# Designing a minibinder against a Macrococcus YpoC-like protein

A surface that mixes greasy side chains with long charged ones poses a chemical problem: a binder has to cover the nonpolar parts without leaving polar groups stranded away from water. The site here, made of helices and a loop, was such a surface. It belonged to a YpoC-like domain-containing protein from Macrococcus, and the binder had 88 residues. All structures and binding changes below were computed, and none was measured.

Target sequence (possibly a single domain of the protein): MQAEEWFSMKETELDKLADSKHLHQEEGVQLIAEYRIALLEMMFEINDRRTVNLSELSELEYKPLNVVERVDYFSQNKFHFMRYQQMKTMRQELKKLKAVMEIRKKRKI

Starting binder: GPEEDEAETQRLLKKREEIAKAIKKTDDLREKFELIIEYLSILVSLLKLAGNDEEAEAVLFFKFAFAREASLILADREIEREKNGGNN

Here is the predicted structure of the unmutated complex.
């Protein structure tokens, strides 16, 4: 499954749970945990790192501003609606950062 | 205690003033955005020290929204720079 399709499918499920105020329940918390892992894997992959290591966040070349505090916020096991919204926001930033990374790689050739 | 809180408040007020000056002097957009984010973090801390937790939370979410928009602006500038053959 392509990464874009995976995120789109999970957001559809999570958005339904958010709209019905069920994100705090087991299914919602589990889906949020899966989304978080995938989001972090995307960020590290953009930076050519195979393993997610949160101590490396501040060292990444392609990263959102305020990334450490924002990741700390949505990594809490609470505020499930808000932390999910923060993760969706960061996914959009990562899509743009991936485009920046790809453009820079072409330029080095 | 209250004495430590007042000392921390004075330290943060001084730091905020220093950051405001640095923002005015900074020519690099990324560095300027990072300083603005730090300024907002200090405001959150000052509001918490003053017991204004609801206002602190509002400023925290504004900070996150600013960081998002600033990140998008920086990425868009880099993409546009590449379309123009790398000229700044």
């Amino acid at each position: 499954m392509q990464a874009e399709e995976w995120f789109s499918m999970k957001e559809t499920e999570l958005d339904k749970l958010a709209d019905s105020k069920h994100l705090h329940q087991e299914e919602g918390v589990q889906l949020i945990a899966e989304y978080r892992i995938a989001l972090l894997e995307m960020m590290f992959e953009i930076n050519d790192r195979r393993t997610v290591n949160l101590s490396e966040l501040s060292e990444l070349e392609y990263k959102p501003l305020n990334v450490v505090e924002r990741v700390d916020y949505f990594s809490q096991n609470k505020f499930h609606f808000m932390r999910y919204q923060q993760m969706k926001t960061m996914r959009q930033e990562l899509k743009k950062l991936k485009a920046v990374m790809e453009i820079r790689k072409k330029r080095k050739i | 205690g209250p004495e430590e809180d007042e000392a921390e408040t004075q330290r943060l007020l001084k730091k905020r003033e220093e950051i405001a000056k640095a923002i005015k002097k900074t020519d690099d957009l990324r560095e300027k955005f990072e300083l603005i984010i730090e300024y907002l973090s200090i405001l959150v801390s000052l509001l918490k020290l003053a017991g204004n937790d609801e206002e602190a939370e509002a400023v925290l979410f504004f900070k996150f929204a600013f960081a998002r928009e600033a990140s998008l602006i920086l990425a868009d500038r880099e993409i546009e720079r590449e379309k123009n053959g790398g000229n700044n």

The binder met the target through its second and third helices. Each mutant was made from, and compared with, the best design up to that point, called the parent sequence.

## 1. Ile37Asp and Ala67Trp

In the binder, Ile37 lay against the target's loop residues Leu65 and Asn66, and Ala67 also touched Leu65. Replacing them with aspartate and tryptophan was predicted to be strongly affinity-reducing. No reliable bound arrangement emerged, so there were no new contacts to read. A charge beside the leucine or a large ring in an alanine's space could each have been responsible.

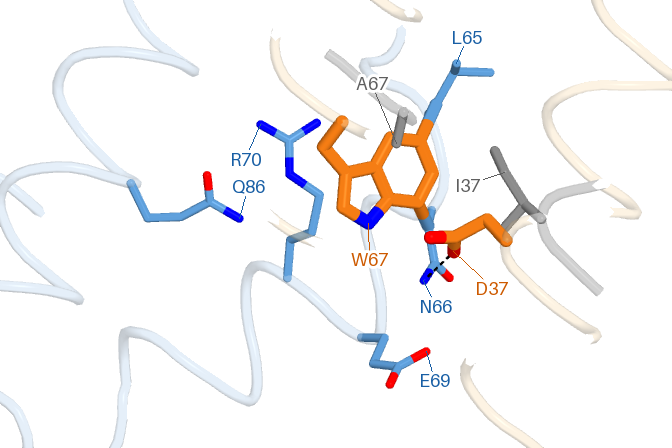
Ala67Trp and Ile37Asp near target Leu65, Asn66 and Glu69, with old side chains gray, new ones orange and target residues blue. Dashes in these pictures mark polar contacts in a single prediction; a bond that most other predictions lack is treated as absent in the text.

## 2. Leu60Phe, Phe61Ile and Phe64Pro

Binder Leu60 grazed target Glu69, Phe61 rested on target Tyr73 and Met82, and Phe64 spanned target Glu69, Arg70, Tyr73 and Gln86. The mutant's predicted affinity sank far below the parent's. Phe60 reached Tyr73, but Ile61 only brushed Met82 and Pro64 kept just Gln86. The lost aromatic surface probably mattered, and proline may also have disturbed the helix.

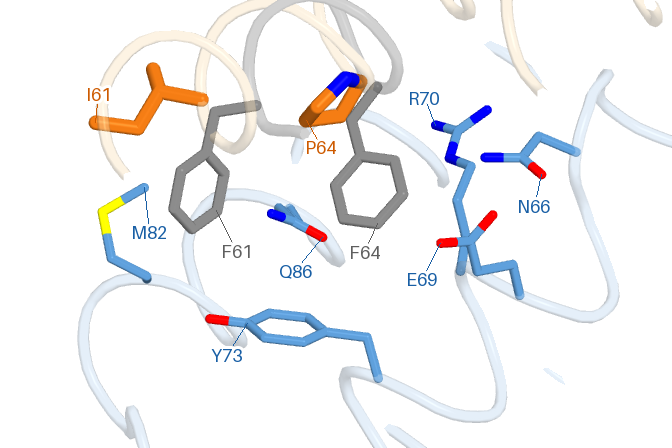
Phe64Pro and Phe61Ile with target Glu69, Arg70, Tyr73, Met82 and Gln86.

## 3. Phe64Gln and Leu72Tyr

This pair altered the binder's broadly packed Phe64 along with Leu72, which lay against target Glu93 and Lys96. This form was expected to grip the target far less tightly. It could not be placed with confidence. Glutamine offers little of phenylalanine's flat nonpolar face, though the bulkier tyrosine may have shared the blame.

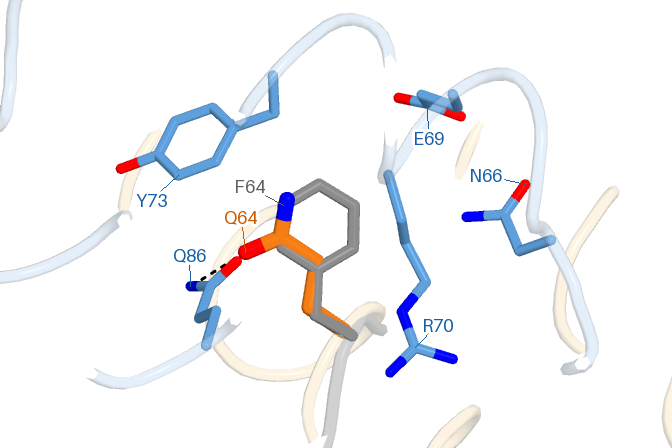
Phe64Gln with target Glu69, Arg70, Tyr73 and Gln86.

## 4. Lys63Met and Glu82Tyr

Binder Lys63 formed a salt bridge with target Glu69, while binder Glu82 touched target Ile103 and paired with Arg107. The mutant gained predicted affinity and became the parent sequence.

Met63 now leaned on Glu69, and Tyr82 on Ile103. Elsewhere, binder Ser41 acquired a hydrogen bond to Glu69, and binder Leu60 settled against target Tyr73. Exposed salt bridges often contribute little because water competes for both partners, so trading them for packing may have helped.

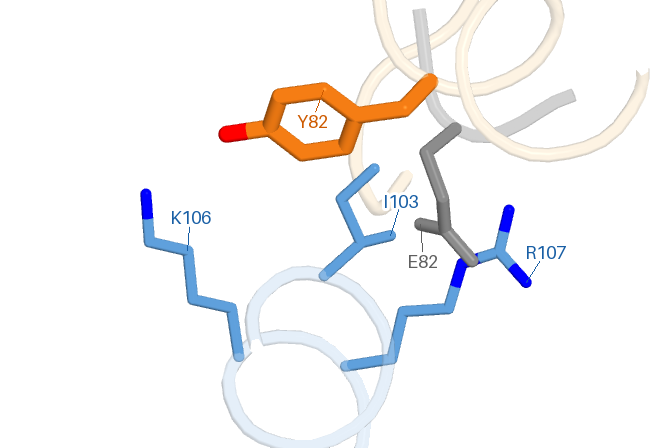
Glu82Tyr with target Ile103, Lys106 and Arg107.

## 5. Ser41Glu and Ala75Val

Binder Ser41 was hydrogen-bonded to target Glu69, and Ala75 lightly touched target Lys96 and Val100. Predicted recognition of the target was much poorer than in the parent. Glu41 put a negative charge next to Glu69. Val75 packed against Lys96, Leu97 and Val100, but binder Leu60, Asp76 and Glu78 lost their packing on the target. Charge repulsion, a valine wedging the helices apart, or both could explain this.

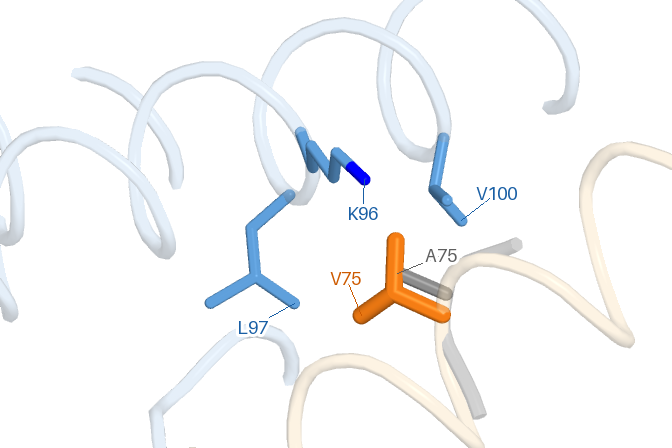
Ala75Val with target Lys96, Leu97 and Val100.

## 6. Ala67Gly, Leu74Ile and Glu78Arg

Binder Ala67 sat against target Leu65 and Asn66, Leu74 skimmed Leu65, and Glu78 lay on target Val100 and Arg104, forming a salt bridge with the latter. Together, the substitutions were computed to be severely affinity-reducing, and they left no dependable complex. Arg78 would have faced an arginine-rich patch, while glycine and the β-branched isoleucine both suit a helix less well than the residues they replaced.

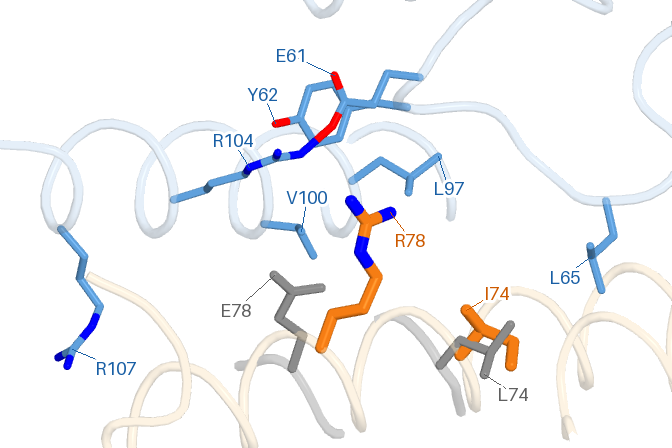
Glu78Arg and Leu74Ile with target Leu65, Val100, Arg104 and Arg107.

## 7. Ala70Val and Ser71Ile

Binder Ala70 just reached target Leu65, and Ser71 hydrogen-bonded to that leucine's backbone. Modelled affinity fell well below that of the parent sequence. Val70 packed on Leu65 and Ile71 on target Pro64, Leu65, Glu93 and Leu97, but the hydrogen bond was gone, and binder Phe33 came off Leu65. Covering a backbone polar group without giving it a partner may have cost more than the added packing returned.

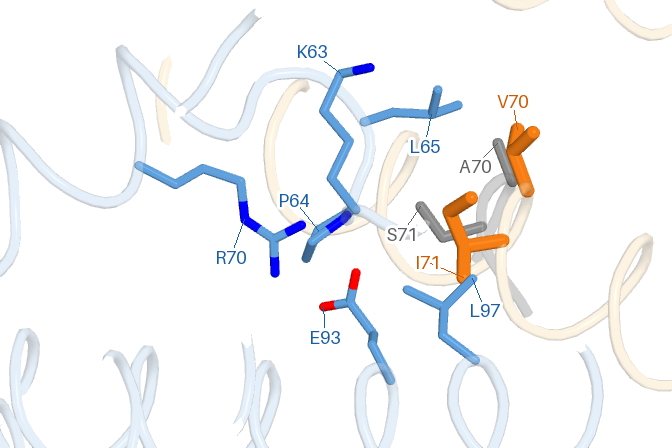
Ser71Ile and Ala70Val with target Pro64, Leu65, Glu93 and Leu97.

## 8. Phe33Tyr and Leu74Arg

Both binder residues bordered target Leu65, Phe33 closely and Leu74 only marginally. The mutant was predicted to hold the target much less tightly. Arg74 reached Leu65 and binder Phe61 picked up target Gln86, but Tyr33 made no lasting contact, binder Ile37 left the loop, and Ser41 lost its hydrogen bond. Added polarity around the leucine seemed to have loosened the binder's second helix from the target.

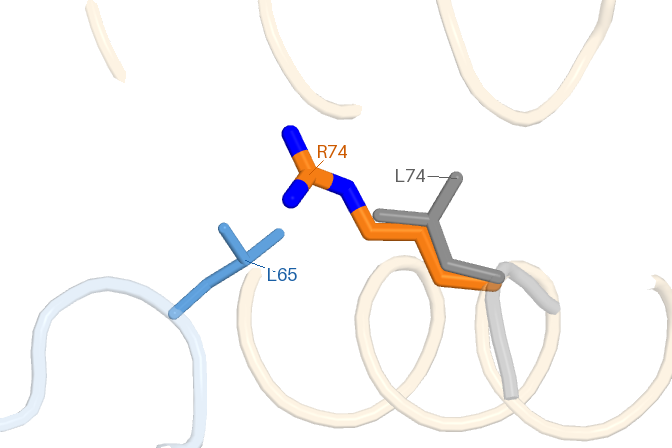
Leu74Arg with target Leu65.

## 9. Phe33Leu, Phe64Ile and Arg81Phe

Binder Phe33 touched target Leu65, Phe64 covered the patch around target Tyr73, and Arg81 sat near the like-charged target Arg107. The mutant lost a great deal of predicted affinity.

Neither Leu33 nor Phe81 engaged the target steadily. Ile64 kept Arg70, Tyr73 and Gln86 but missed target Glu69. Binder Phe61 also left Met82, while binder Glu57 found target Phe79. The smaller aliphatic side chains probably lacked the reach of the rings, outweighing any relief of charge repulsion.

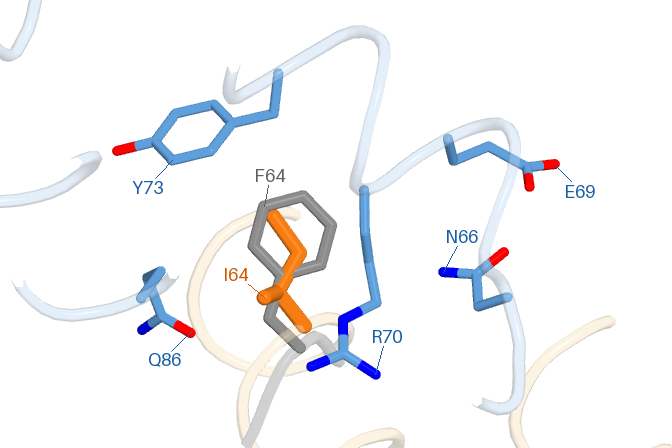
Phe64Ile with target Glu69, Arg70, Tyr73 and Gln86.

## 10. Leu60Lys, Phe61Met and Arg68Ala

Binder Leu60 rested on target Tyr73, Phe61 on Tyr73 and Met82, and Arg68 on target Thr89 and Glu93. Predicted recognition improved, and all three substitutions passed into the parent sequence.

Flexible, unbranched Met61 preserved the phenylalanine's contacts. Lys60 had no stable partner, Ala68 only grazed target Arg70, Thr89 and Glu93, and binder Glu78 lost its packing on Arg104. These thinner contacts did not explain the gain, although removing a bulky positive residue near target Arg70 may have eased the fit.

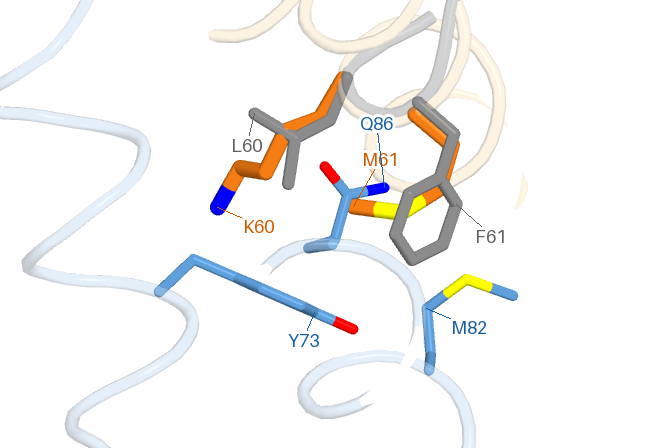
Phe61Met and Leu60Lys with target Tyr73, Met82 and Gln86.

## 11. Arg30Leu and Phe64Leu

Binder Arg30 made glancing contact with target Leu65, and Phe64 still spanned target Glu69, Arg70, Tyr73 and Gln86. The pair was predicted to be affinity-reducing. Leu30 came no closer to Leu65, and Leu64 gave up Glu69, which binder Lys60 now touched. As with isoleucine, nonpolar character alone apparently could not replace the ring's breadth.

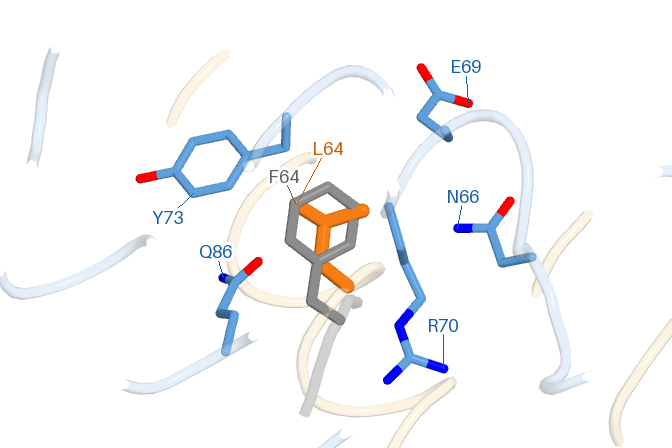
Phe64Leu with target Glu69, Arg70, Tyr73 and Gln86.

## 12. Glu57Val, Ala67Met and Ala75Trp

Binder Glu57 brushed target Tyr73, while Ala67 and Ala75 sat against target Leu65 and Lys96 respectively. Expected affinity dropped far below the parent's, and no convincing complex was found. Both alanines lay where the binder's helix ran close to the target, so long or bulky replacements probably had nowhere to go.

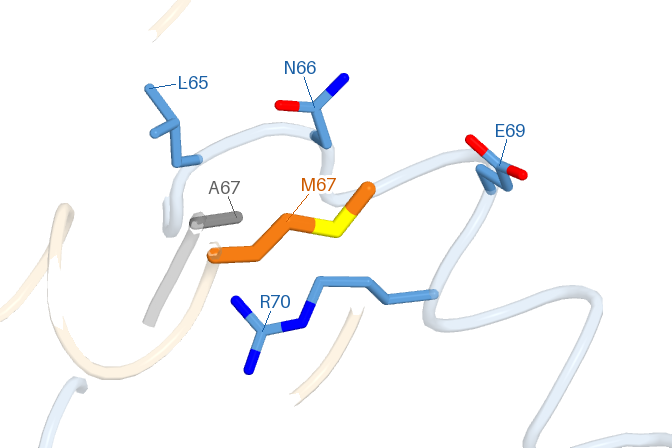
Ala67Met with target Leu65, Asn66, Glu69 and Arg70.

## 13. Glu34Ala and Phe64Ser

These substitutions shortened binder Glu34, which flanked target Leu65, and Phe64, which covered the Tyr73 patch. The modelled grip was far weaker. Ala34 lost touch with the target, and binder Ala75 came away from Lys96. Ser64 hydrogen-bonded to target Gln86, but that was probably poor compensation for the surface it uncovered.

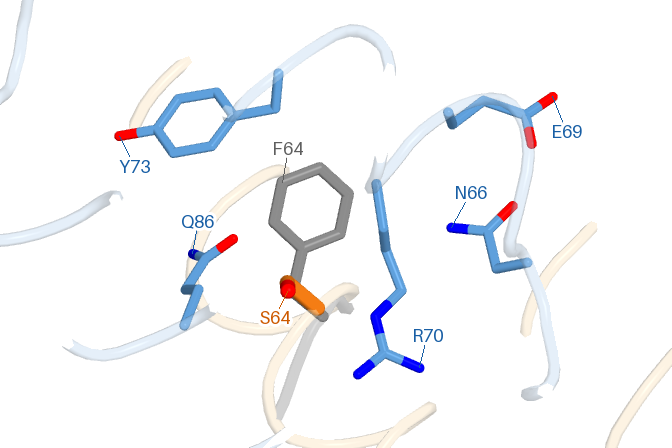
Phe64Ser with target Glu69, Arg70, Tyr73 and Gln86.

## 14. Glu57Met, Leu72Phe and Leu74Lys

Binder Glu57 lay at the edge of target Tyr73, Leu72 against target Glu93 and Lys96, and Leu74 against target Leu65. The mutant lost predicted affinity. Met57 found no regular partner, Phe72 extended the leucine's contacts to target Gln92, and Lys74 scarcely met Leu65. Poorer nonpolar cover for Leu65 was a plausible cause, though the ring at 72 could not be cleared.

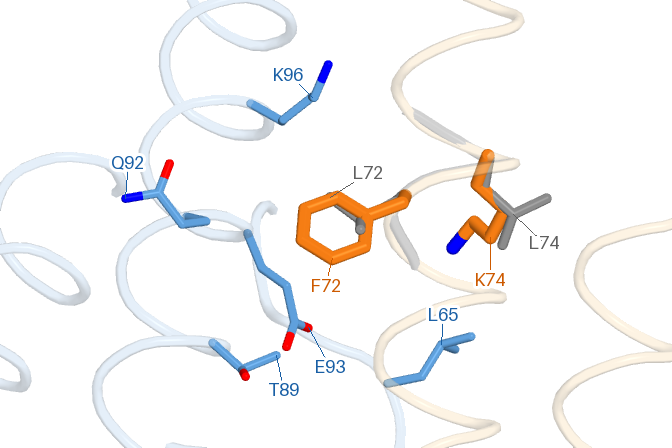
Leu72Phe and Leu74Lys with target Leu65, Gln92, Glu93 and Lys96.

## 15. Asn52Arg, Glu69Lys and Ser71Thr

The binder's Asn52 and its own Glu69 made no sustained contact with the target. Ser71 hydrogen-bonded to the backbone of target Leu65 and touched Glu93. Computed recognition was better than in the parent, and this mutant took its place.

Arg52 and Lys69 stayed out of the interface. Thr71 kept the backbone bond, hydrogen-bonded to Glu93 as well, and packed on target Pro64 and Leu97. Unlike isoleucine, threonine added nonpolar surface while retaining a hydroxyl. That made it the likeliest contributor, although the accompanying charge changes may also have counted.

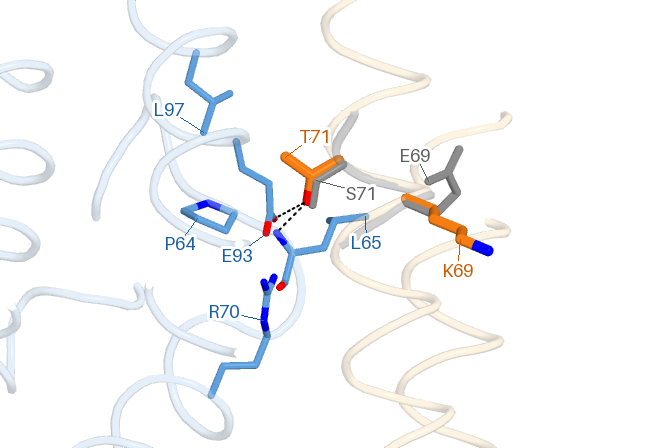
Ser71Thr and Glu69Lys with target Pro64, Leu65, Glu93 and Leu97.

## 16. Lys60Arg and Ala70Gly

Binder Lys60 and Ala70 made only faint contact with target Tyr73 and Leu65 respectively. The change was predicted to be about affinity-neutral, and the parent was retained. Both new residues remained marginal, and binder Glu34 slipped off Leu65. These peripheral positions apparently tolerated modest changes.

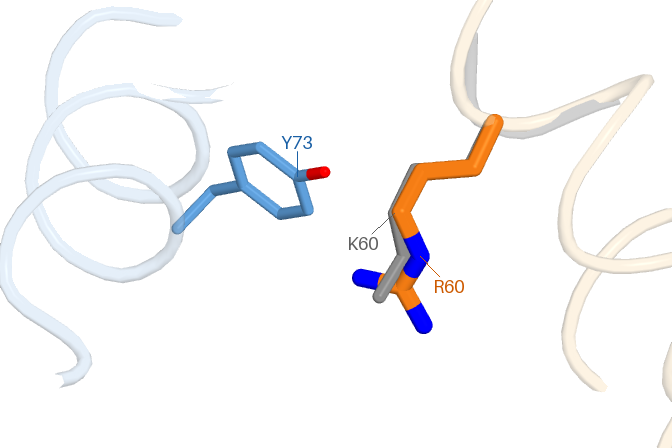
Lys60Arg with target Tyr73.

## 17. Leu49Met, Ala68Ser and Tyr82Glu

Binder Leu49 had no steady target contact, Ala68 skimmed target Arg70, Thr89 and Glu93, and Tyr82 rested on target Ile103. Predicted affinity stayed roughly level with the parent's, and the substitutions were not kept.

Met49 remained uninvolved, Ser68 hydrogen-bonded to Glu93, and Glu82 touched Ile103 while restoring the salt bridge to target Arg107. Binder Ile79 shifted from target Ala99 to Lys96. The extra polar bonds may have merely repaid their cost in lost hydration, and tyrosine at 82 did not appear essential.

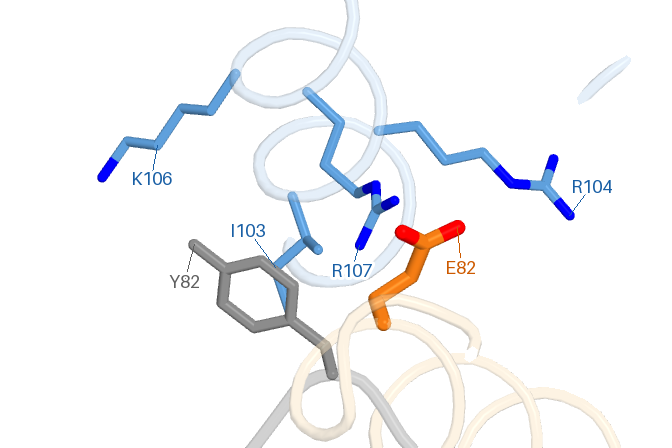
Tyr82Glu with target Ile103, Arg104, Lys106 and Arg107.

## What this target wants from a binder

The best design was mutant 15, which carried Asn52Arg, Leu60Lys, Phe61Met, Lys63Met, Arg68Ala, Glu69Lys, Ser71Thr and Glu82Tyr. Its interface was modelled with confidence, and its predicted binding was far better than that of the starting binder.

Final binder: GPEEDEAETQRLLKKREEIAKAIKKTDDLREKFELIIEYLSILVSLLKLAGRDEEAEAVKMFMFAFAAKATLILADREIERYKNGGNN

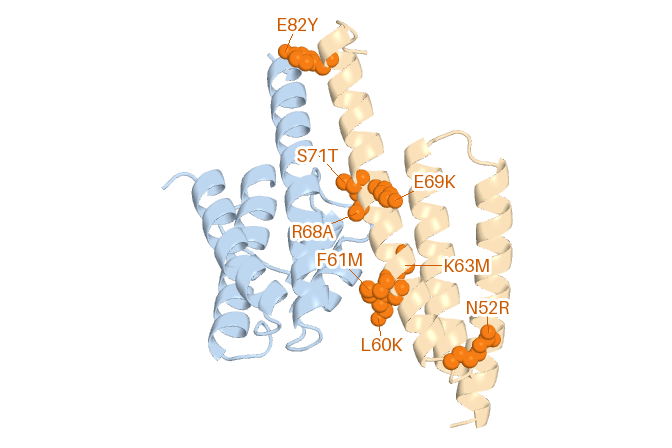
The whole final complex, with the target pale blue, the binder pale orange and side chains that differ from the start as orange spheres.

Because substitutions always came in groups, the preferences of individual positions remain inferences. The predictions favored a nonpolar collar around target Leu65, built from binder Phe33, Ile37, Ala67 and Leu74. Beside it, they favored a small hydroxyl-bearing residue at binder position 71, best of all threonine, to satisfy the loop's backbone and target Glu93. Over target Tyr73 they favored phenylalanine at binder position 64, where every replacement came in a poorer mutant, with methionine or phenylalanine at 61 reaching target Met82.

Along the target's basic stretch, the favored designs kept binder Asp76 opposite Lys96 and Glu78 opposite Arg104 and Arg107, with Leu72 and Ile79 supplying packing. Binder positions 60, 68 and 82 allowed more freedom. The predictions argued against enlarging binder Ala67 or Ala75, putting a charge at 37 or 74 beside target Leu65, and facing target charges with like charges at 41 or 78.